Engineer: The target is the type I-E CRISPR-associated protein Cse2/CasB, with this sequence: MGITKSSLEKNPESCQALLTWWRDLDNNRGDRADLRRCHNTVEVVFNPAYHKLWLSLNKLGFGNRDSVALIAGVLVHVKNNQSGESFAAQMASVKDGSNAQVSGLRFKRLLKIKDKEKLFSSIVRIVKLMNGNVNVCNLANSLYWWNDITRKEWAYSYYEKAPGTKS

The starting nanobody, numbered sequentially along its chain, is: QVQLQESGGGLVQAGGSLRLSCAASGSISNTFSTDWDRQAPGKQRELVATIFWPGIKFYADSVKGRFTISRDNAKNTVYLQMNSLKPEDTAVYYCNADIEVGPYKLTDYWGQGTQVTVSS

Structure prediction before any mutation:
């Protein structure tokens, strides 16, 4: 139980709860607007939408308050759920021309951020750079479990798609 | 433990070349990535180049086409070939590596730095 990492994305109940919450933000435009103005997780925890999300995920075993606050504060900026690829692979995808949506050095700088609280503004900026088109459950799982394993998995996913220079 | 040692810095005229080396020693399972950063006096540290496993590379716009990062796995050494050097490339250059030192553990290591001075 505590030895094996649980996946918020691969657990169908938690991914569905997250998607339901995210879609329901369109029905609570005041809460959505307030959540979009948050600059950090401290501000996020005062929003009723955060509390609803935390209750839903906590009963499924995902009760870390800081992680859920980060998820809520980031996902409010997502416009479209695109579930065909991981978030890291999406960053590497070519939008127009020959360059990845998120450049290789910008991606590397993101990977160096180990502190979840410092991650908030950087991920919001990335979601906006991608025009809000992200894999909701994959991103949420990565933010919940922001650790060495996740950063390694992101790098492999990005590398497989990026048009970087190879040796 | 893992140690990183830079070498190859020095004084060179504008237009010249230098090759920096970053040699890793110690208990290494896998080198996940190696970066070259630089810091000029009074400036913030700048990421210049990175190489990921298995060999994909990225460069800062300021050095693209002039600098090449490469890796020799047999020697556990990463190189930065710096061509067409400019006075604005003057800085202390540091290597930084994320190294897998055990199952599910990446540890971040830094070298001591090597001075590169480009005279005009």
């Amino acid at each position: 139980m505590g030895i094996t990492k649980s996946s918020l994305e691969k657990n169908p109940e938690s991914c569905q709860a997250l998607l339901t919450w995210w879609r329901d933000l369109d029905n609570n435009r005041g809460d959505r607007a307030d959540l979009r103005r948050c600059h950090n997780t401290v501000e996020v925890v005062f929003n009723p939408a955060y509390h609803k999300l935390w209750l839903s995920l906590n009963k499924l075993g995902f009760g870390n308050r800081d992680s859920v606050a980060l998820i809520a504060g980031v996902l409010v900026h997502v416009k479209n759920n695109q579930s065909g690829e991981s978030f890291a692979a999406q960053m590497a995808s070519v939008k127009d021309g020959s360059n990845a949506q998120v450049s290789g050095l910008r991606f590397k700088r993101l990977l160096k951020i180990k502190d979840k609280e410092k991650l908030f503004s950087s991920i919001v900026r990335i979601v906006k750079l991608m025009n809000g088109n992200v894999n909701v459950c994959n991103l949420a799982n990565s933010l919940y479990w922001w650790n060495d394993i996740t950063r390694k998995e992101w790098a492999y996913s990005y590398y497989e798609k990026a048009p970087g220079t190879k040796s | 433990q893992v140690q990183l040692q830079e070498s190859g810095g020095g004084l060179v005229q504008a237009g010249g070349s230098l090759r920096l080396s970053c040699a890793a020693s110690g208990s290494i399972s896998n080198t996940f990535s190696t970066d070259w950063d630089r810091q000029a006096p009074g400036k913030q540290r700048e990421l210049v180049a990175t190489i990921f496993w298995p060999g994909i590379k990225f460069y800062a716009d300021s050095v693209k086409g002039r600098f090449t990062i490469s890796r020799d796995n047999a020697k556990n050494t990463v190189y930065l070939q710096m061509n067409s050097l400019k006075p604005e490339d003057t800085a202390v250059y540091y290597c930084n590596a994320d190294i897998e030192v055990g199952p599910y553990k990446l540890t971040d290591y830094w070298g001591q730095g090597t001075q590169v001075t480009v005279s005009s």

Where does it sit?

Analyst: On a largely helical surface. The target offers charges at Lys108, Lys112, Asp148 and Lys152, and nonpolar or aromatic patches at Leu105, Leu111, Ile149, Ala155, Tyr156 and Tyr159. All three CDRs take part. Nothing is measured in a lab: the structures, and the verdict on each mutation, come from a prediction model.

Engineer: What does I56S/L106P do? In CDR2, Ile56 rests on the target's Tyr159 and Gly164. In CDR3, Leu106 lies against its Asp148 and Lys152, with a backbone hydrogen bond to Asp148.

Analyst: The variant ranks far lower, and the model cannot place it reliably. Serine gives up nonpolar surface, while proline restricts the backbone and lacks an amide hydrogen. Either could be responsible.

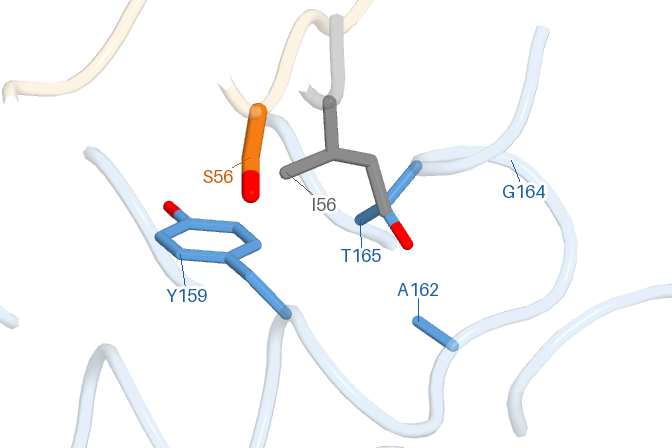
I56S near the target's Tyr159 and Gly164, with the old side chain gray, the new one orange and target residues blue. In every panel, a dashed line is a polar contact in that particular model; the description keeps to bonds found in a majority of the models.

Engineer: And F58I? This CDR2 phenylalanine covers the target's Gly104, Leu105, Tyr158 and Gly164.

Analyst: The predicted effect is negative. Isoleucine keeps only Gly104 of those and picks up Tyr159, which the binder's Pro54 loses. The smaller side chain probably covers the patch less well.

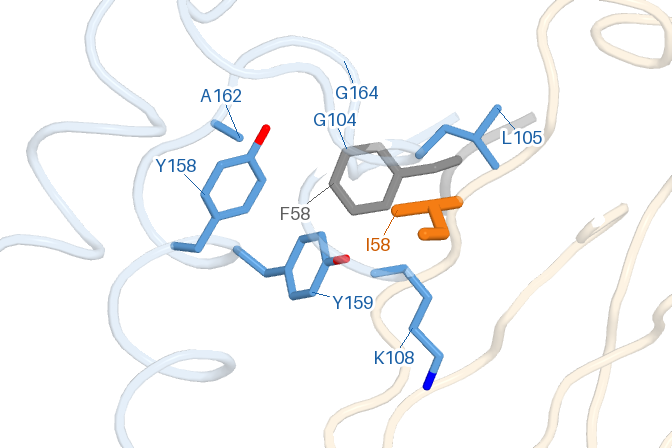
F58I beside the target's Gly104, Leu105, Tyr158 and Tyr159.

Engineer: What about S33G/L106M? Ser33 in CDR1 hydrogen-bonds to the target's Lys108, and Leu106 sits on its Asp148 and Lys152.

Analyst: It ranks about level, so the parent sequence stays. Glycine only grazes Lys108, but the backbone of the binder's Phe32 bonds to it instead. Methionine makes backbone bonds to the target's Asp148 and Lys114, while the binder's Asp35 loses its salt bridge to Lys112. Gains and losses seem to cancel.

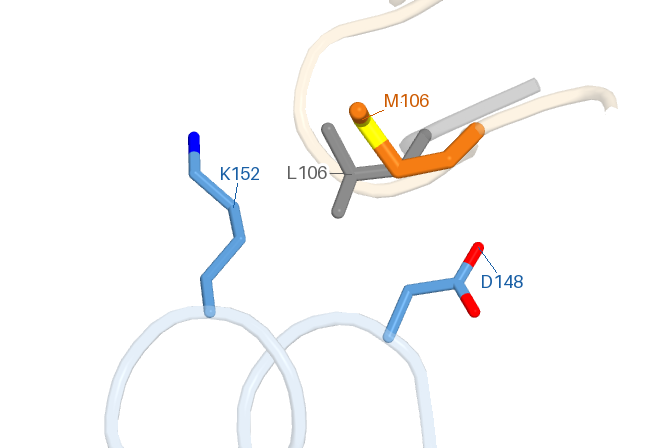
L106M next to the target's Asp148 and Lys152.

Engineer: Suppose F58R replaces the ring lying over the target's Gly104 and Leu105.

Analyst: That is predicted to destabilize the complex severely, and no dependable pose emerges. A long cation may be unwelcome on a surface already rich in lysine and arginine.

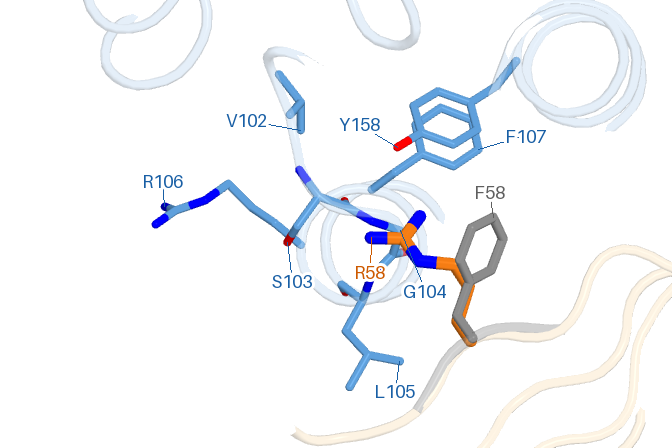
F58R, overlaid on the earlier design's pose, near the target's Gly104, Leu105 and Arg106.

Engineer: How does I56V/F58D fare? Both old residues touch the target's Gly164, with Ile56 also on Tyr159 and Phe58 on Gly104, Leu105 and Tyr158.

Analyst: It is expected to be a weaker binder, and its placement is uncertain. Shrinking two nonpolar neighbors together may remove too much packing here.

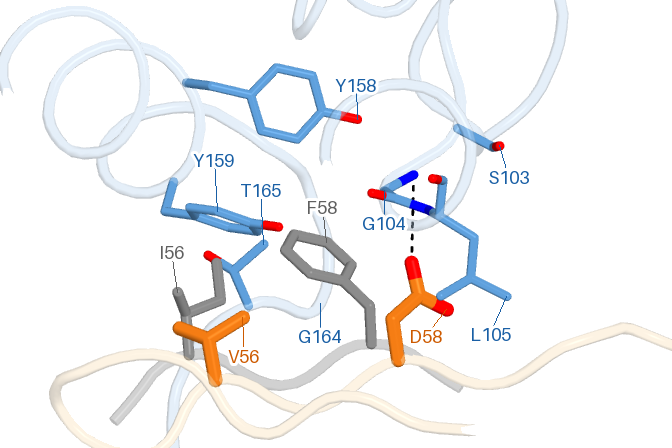
I56V/F58D among the target's Gly104, Leu105, Tyr159 and Gly164.

Engineer: What happens with Y104T, where the CDR3 tyrosine leans on the target's Ile149?

Analyst: It ranks higher and becomes the parent sequence. Threonine keeps the Ile149 contact. The binder's Asp98 gains a salt bridge to the target's Arg151, and its Pro103 a backbone hydrogen bond to Lys152. The smaller residue plausibly lets the loop settle against the helix.

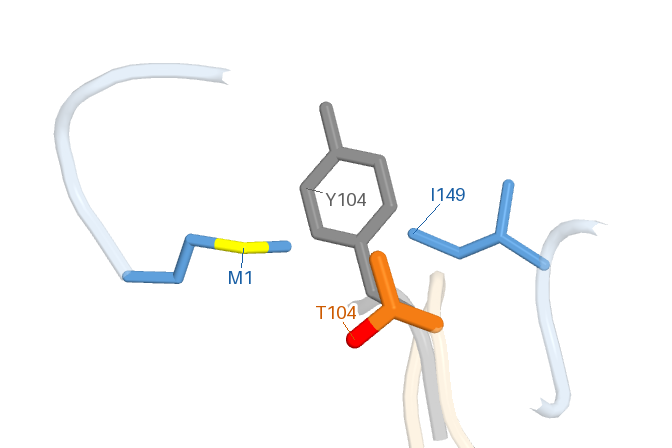
Y104T beside the target's Ile149.

Engineer: From there, F32W/F58D? Phe32 in CDR1 contacts the target's Lys152 and Ala155, and Phe58 its Gly104 and Leu105.

Analyst: By the model, this is much less likely to bind. Both new residues keep the old partners, and the binder's Phe52 adds Ala155, so the contacts don't explain the drop.

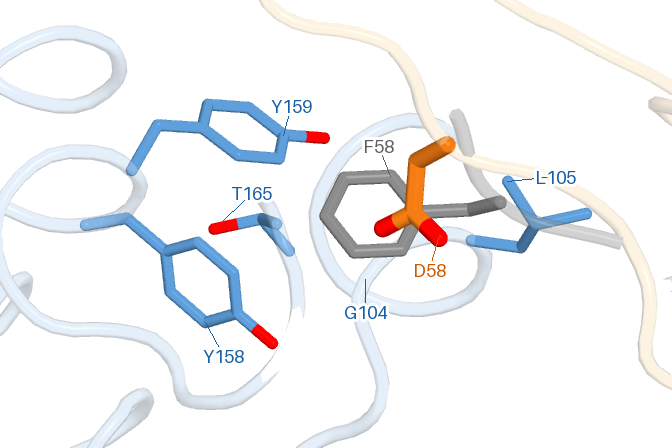
F58D near the target's Gly104 and Leu105.

Engineer: Consider P54L/F58S/T104V. Pro54 in CDR2 touches the target's Tyr159, Phe58 its Gly104 and Leu105, and Thr104 its Ile149.

Analyst: The predicted effect is strongly negative, with no trustworthy pose. Losing the ring at 58 may contribute, but the three mutations cannot be separated.

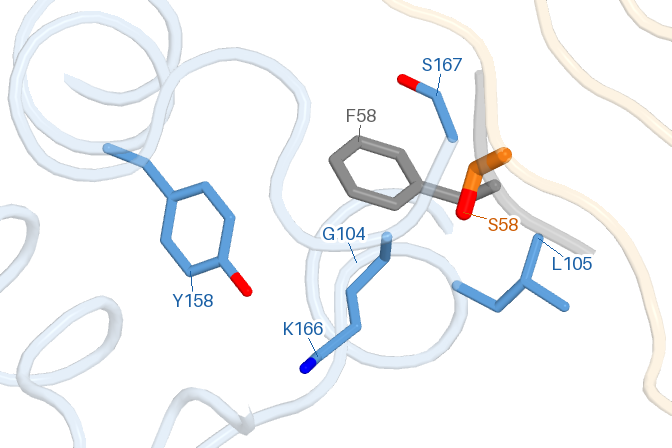
F58S near the target's Gly104, Leu105 and Tyr158.

Engineer: And F32W/G102S? Phe32 sits on the target's Lys152 and Ala155, while Gly102 in CDR3 has no lasting contact.

Analyst: The predicted effect is neutral, and neither is kept. Tryptophan has the same partners, and serine finds none. The larger ring seems tolerated, which points to Asp58, or the pairing, as the trouble in F32W/F58D.

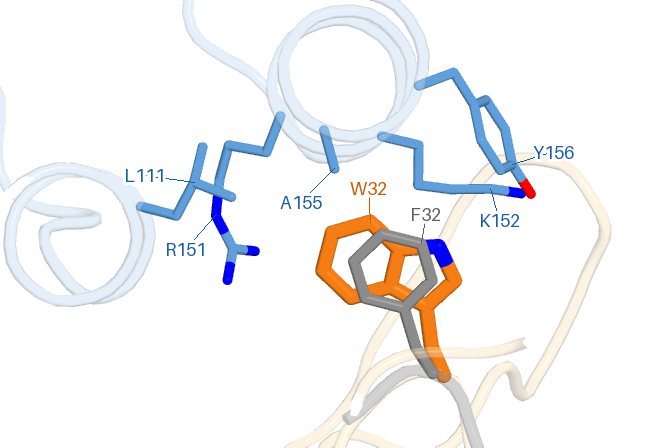
F32W by the target's Lys152, Ala155 and Tyr156.

Engineer: What of F32W/P54F, changing that same phenylalanine and the proline on the target's Tyr159?

Analyst: This variant ranks lower. Trp32 keeps its partners and Phe54 reaches both Tyr156 and Tyr159 on the target, but the binder's Pro103 loses its bond to Lys152. Extra packing in CDR2 may come at a cost to CDR3 here.

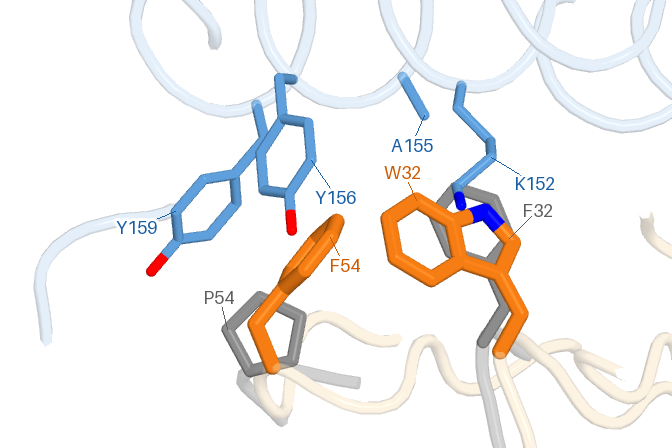
F32W/P54F along the target's Lys152, Ala155, Tyr156 and Tyr159.

Engineer: How about F32W/D98E? Phe32 still meets the target's Lys152 and Ala155, and Asp98 in CDR3 pairs with its Arg151.

Analyst: The pair is predicted to stabilize the complex, and both enter the parent sequence. Trp32 adds the target's Tyr156, and Glu98 bridges Lys114 as well as Arg151, although the binder's Asn96 and Pro103 lose hydrogen bonds. Glutamate's extra reach probably suits the two cations, but its effect isn't isolated.

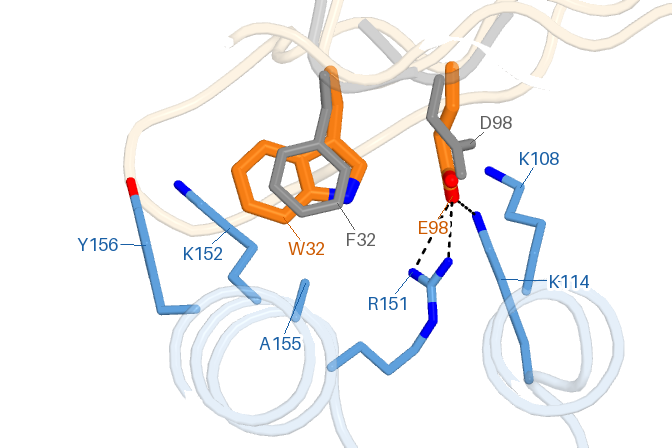
F32W/D98E with the target's Lys114, Arg151, Lys152 and Tyr156.

Engineer: Then W32Y/T50E? Trp32 spans the target's Lys152, Ala155 and Tyr156, and Thr50 in CDR2 lies against its Lys108.

Analyst: That is expected to be a far weaker binder, and the model settles on no pose. An acid near a lysine looks attractive, but glutamate may not fit where threonine packs closely. Tyrosine's hydroxyl could also be at fault.

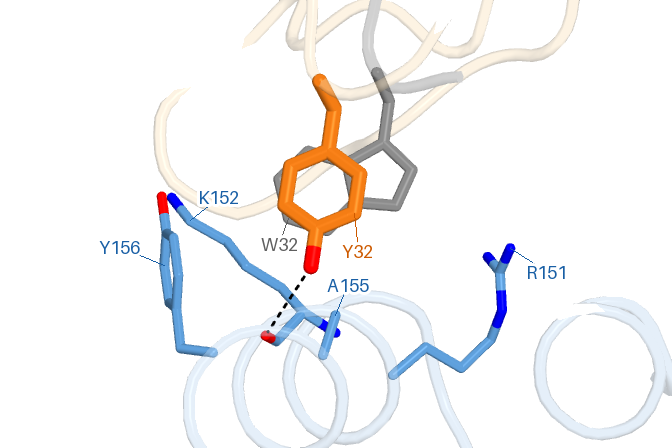
W32Y near the target's Lys152, Ala155 and Tyr156.

Engineer: What about P54F/F58D? In this parent sequence Pro54 has no regular partner, and Phe58 touches the target's Gly104, Leu105 and Thr165.

Analyst: It ranks higher, and both carry forward. Phe54 meets the target's Tyr156, while Asp58 keeps only Gly104. The binder's Thr50 and Trp53 gain hydrogen bonds to Lys108 and Tyr156, and Phe52 takes over Ala155 from Trp32. Each mutation appeared earlier in lower-ranking variants, so the benefit seems to need their pairing, the Glu98 background, or both. Perhaps a ring at 54 frees CDR2 from relying on one at 58.

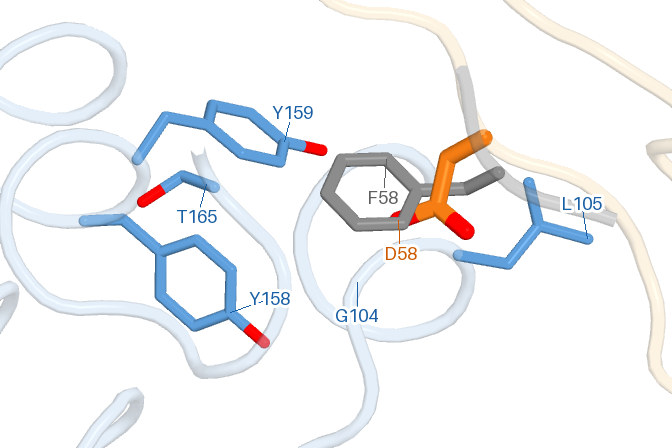
F58D facing the target's Gly104, Leu105 and Tyr159.

Engineer: And S33R, at the serine that hydrogen-bonds to the target's Lys108?

Analyst: The model makes it far less likely to bind and gives no reliable pose. Arginine brings bulk and positive charge close to the target's Lys108, Lys112 and Arg151. Since glycine was tolerated in an earlier pair, crowding or repulsion is a likelier cause than the missing hydroxyl.

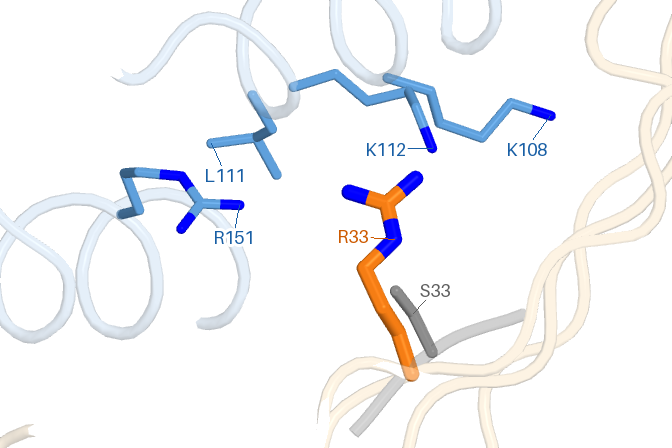
S33R near the target's Lys108, Leu111, Lys112 and Arg151.

Engineer: What does W53S/K57A/G102S do? Trp53 in CDR2 presses on the target's Tyr156 and hydrogen-bonds to it. Lys57 and Gly102 have no consistent contacts.

Analyst: The predicted effect is positive, so all three join the parent sequence. Neither serine holds a contact, and Ala57 just brushes the target's Thr165 and Ser167. The binder's Trp32 regains Ala155 and trades packing on Tyr156 for a hydrogen bond, while Phe54 adds Tyr159. Removing Trp53 may give those rings room, and removing a lysine may ease repulsion, but no single mutation can be credited.

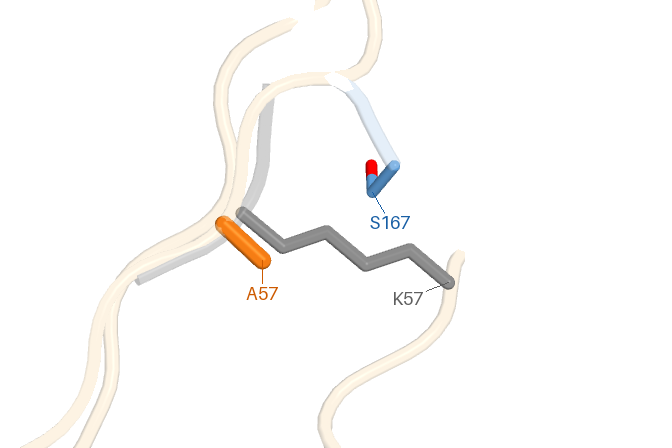
K57A near the target's Ser167.

Engineer: How does N30S/I56V/K105S compare? Asn30 in CDR1 has no steady partner, Ile56 lies on the target's Tyr159, Thr165 and Lys166, and Lys105 in CDR3 skims its Asp148.

Analyst: The ranking is essentially unchanged, and the parent sequence stands. Ser30 and Ser105 engage as little as their predecessors. Valine keeps Tyr159 and Thr165 but drops Lys166, and the binder's Pro103 loses its bond to Lys152. A smaller nonpolar residue apparently suffices at 56 here.

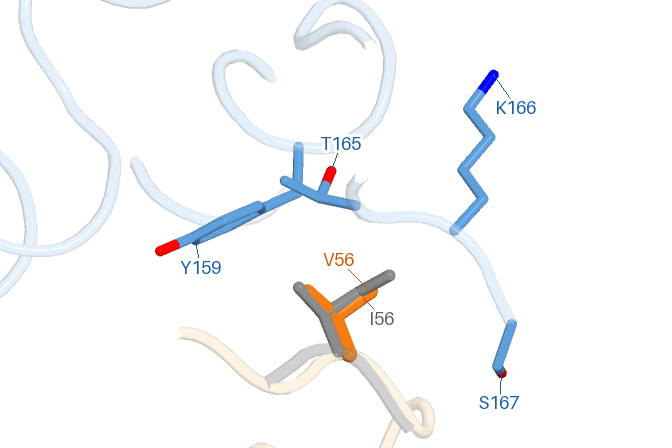
I56V against the target's Tyr159, Thr165 and Lys166.

Engineer: And T107R, at a CDR3 threonine with no stable target contact?

Analyst: It ranks about the same and is not kept. Arginine finds no partner either, so its charge is probably too far from the target to matter.

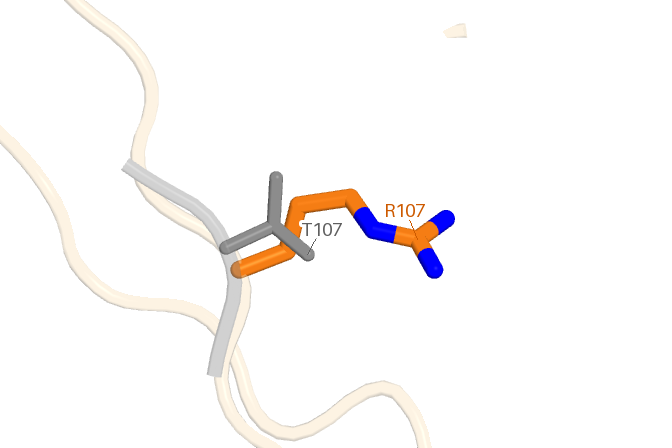
T107R, with no target residue close enough to be drawn.

Engineer: Which design comes out best overall?

Analyst: The one carrying F32W/W53S/P54F/K57A/F58D/D98E/G102S/Y104T. It ranks far higher than the start, with a confidently predicted interface. Its sequence is: QVQLQESGGGLVQAGGSLRLSCAASGSISNTWSTDWDRQAPGKQRELVATIFSFGIADYADSVKGRFTISRDNAKNTVYLQMNSLKPEDTAVYYCNAEIEVSPTKLTDYWGQGTQVTVSS

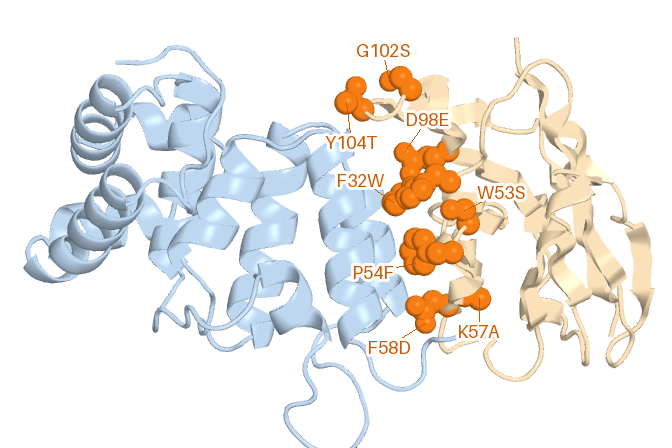
The final complex, with the target pale blue, the binder pale orange and side chains that differ from the start as orange spheres.

Engineer: So what does this target want from a binder?

Analyst: The predictions favor acids facing its basic residues. The binder's Asp35 pairs with the target's Lys108 and Lys112, framework Asp37 with Lys112, Glu98 with Lys114 and Arg151, Glu100 with Lys152, and Asp108 with Lys114. Small hydroxyl residues at binder positions 33 and 50 hydrogen-bond to Lys108.

They also favor aromatics at 32, 52 and 54 over the target's Leu111, Ala155, Tyr156 and Tyr159, and aliphatic residues at 47, 56 and 106. Compact threonine at 104 is preferred to tyrosine against Ile149. Several of these positions were never varied, so their roles rest on modelled contacts alone.

They disfavor arginine at 33 or 58 and, less certainly, glutamate at 50 or proline at 106. Replacing Phe58 is favored only in context, as aspartate alongside Phe54 and Glu98, where it ends up hydrogen-bonded to the target's Tyr159.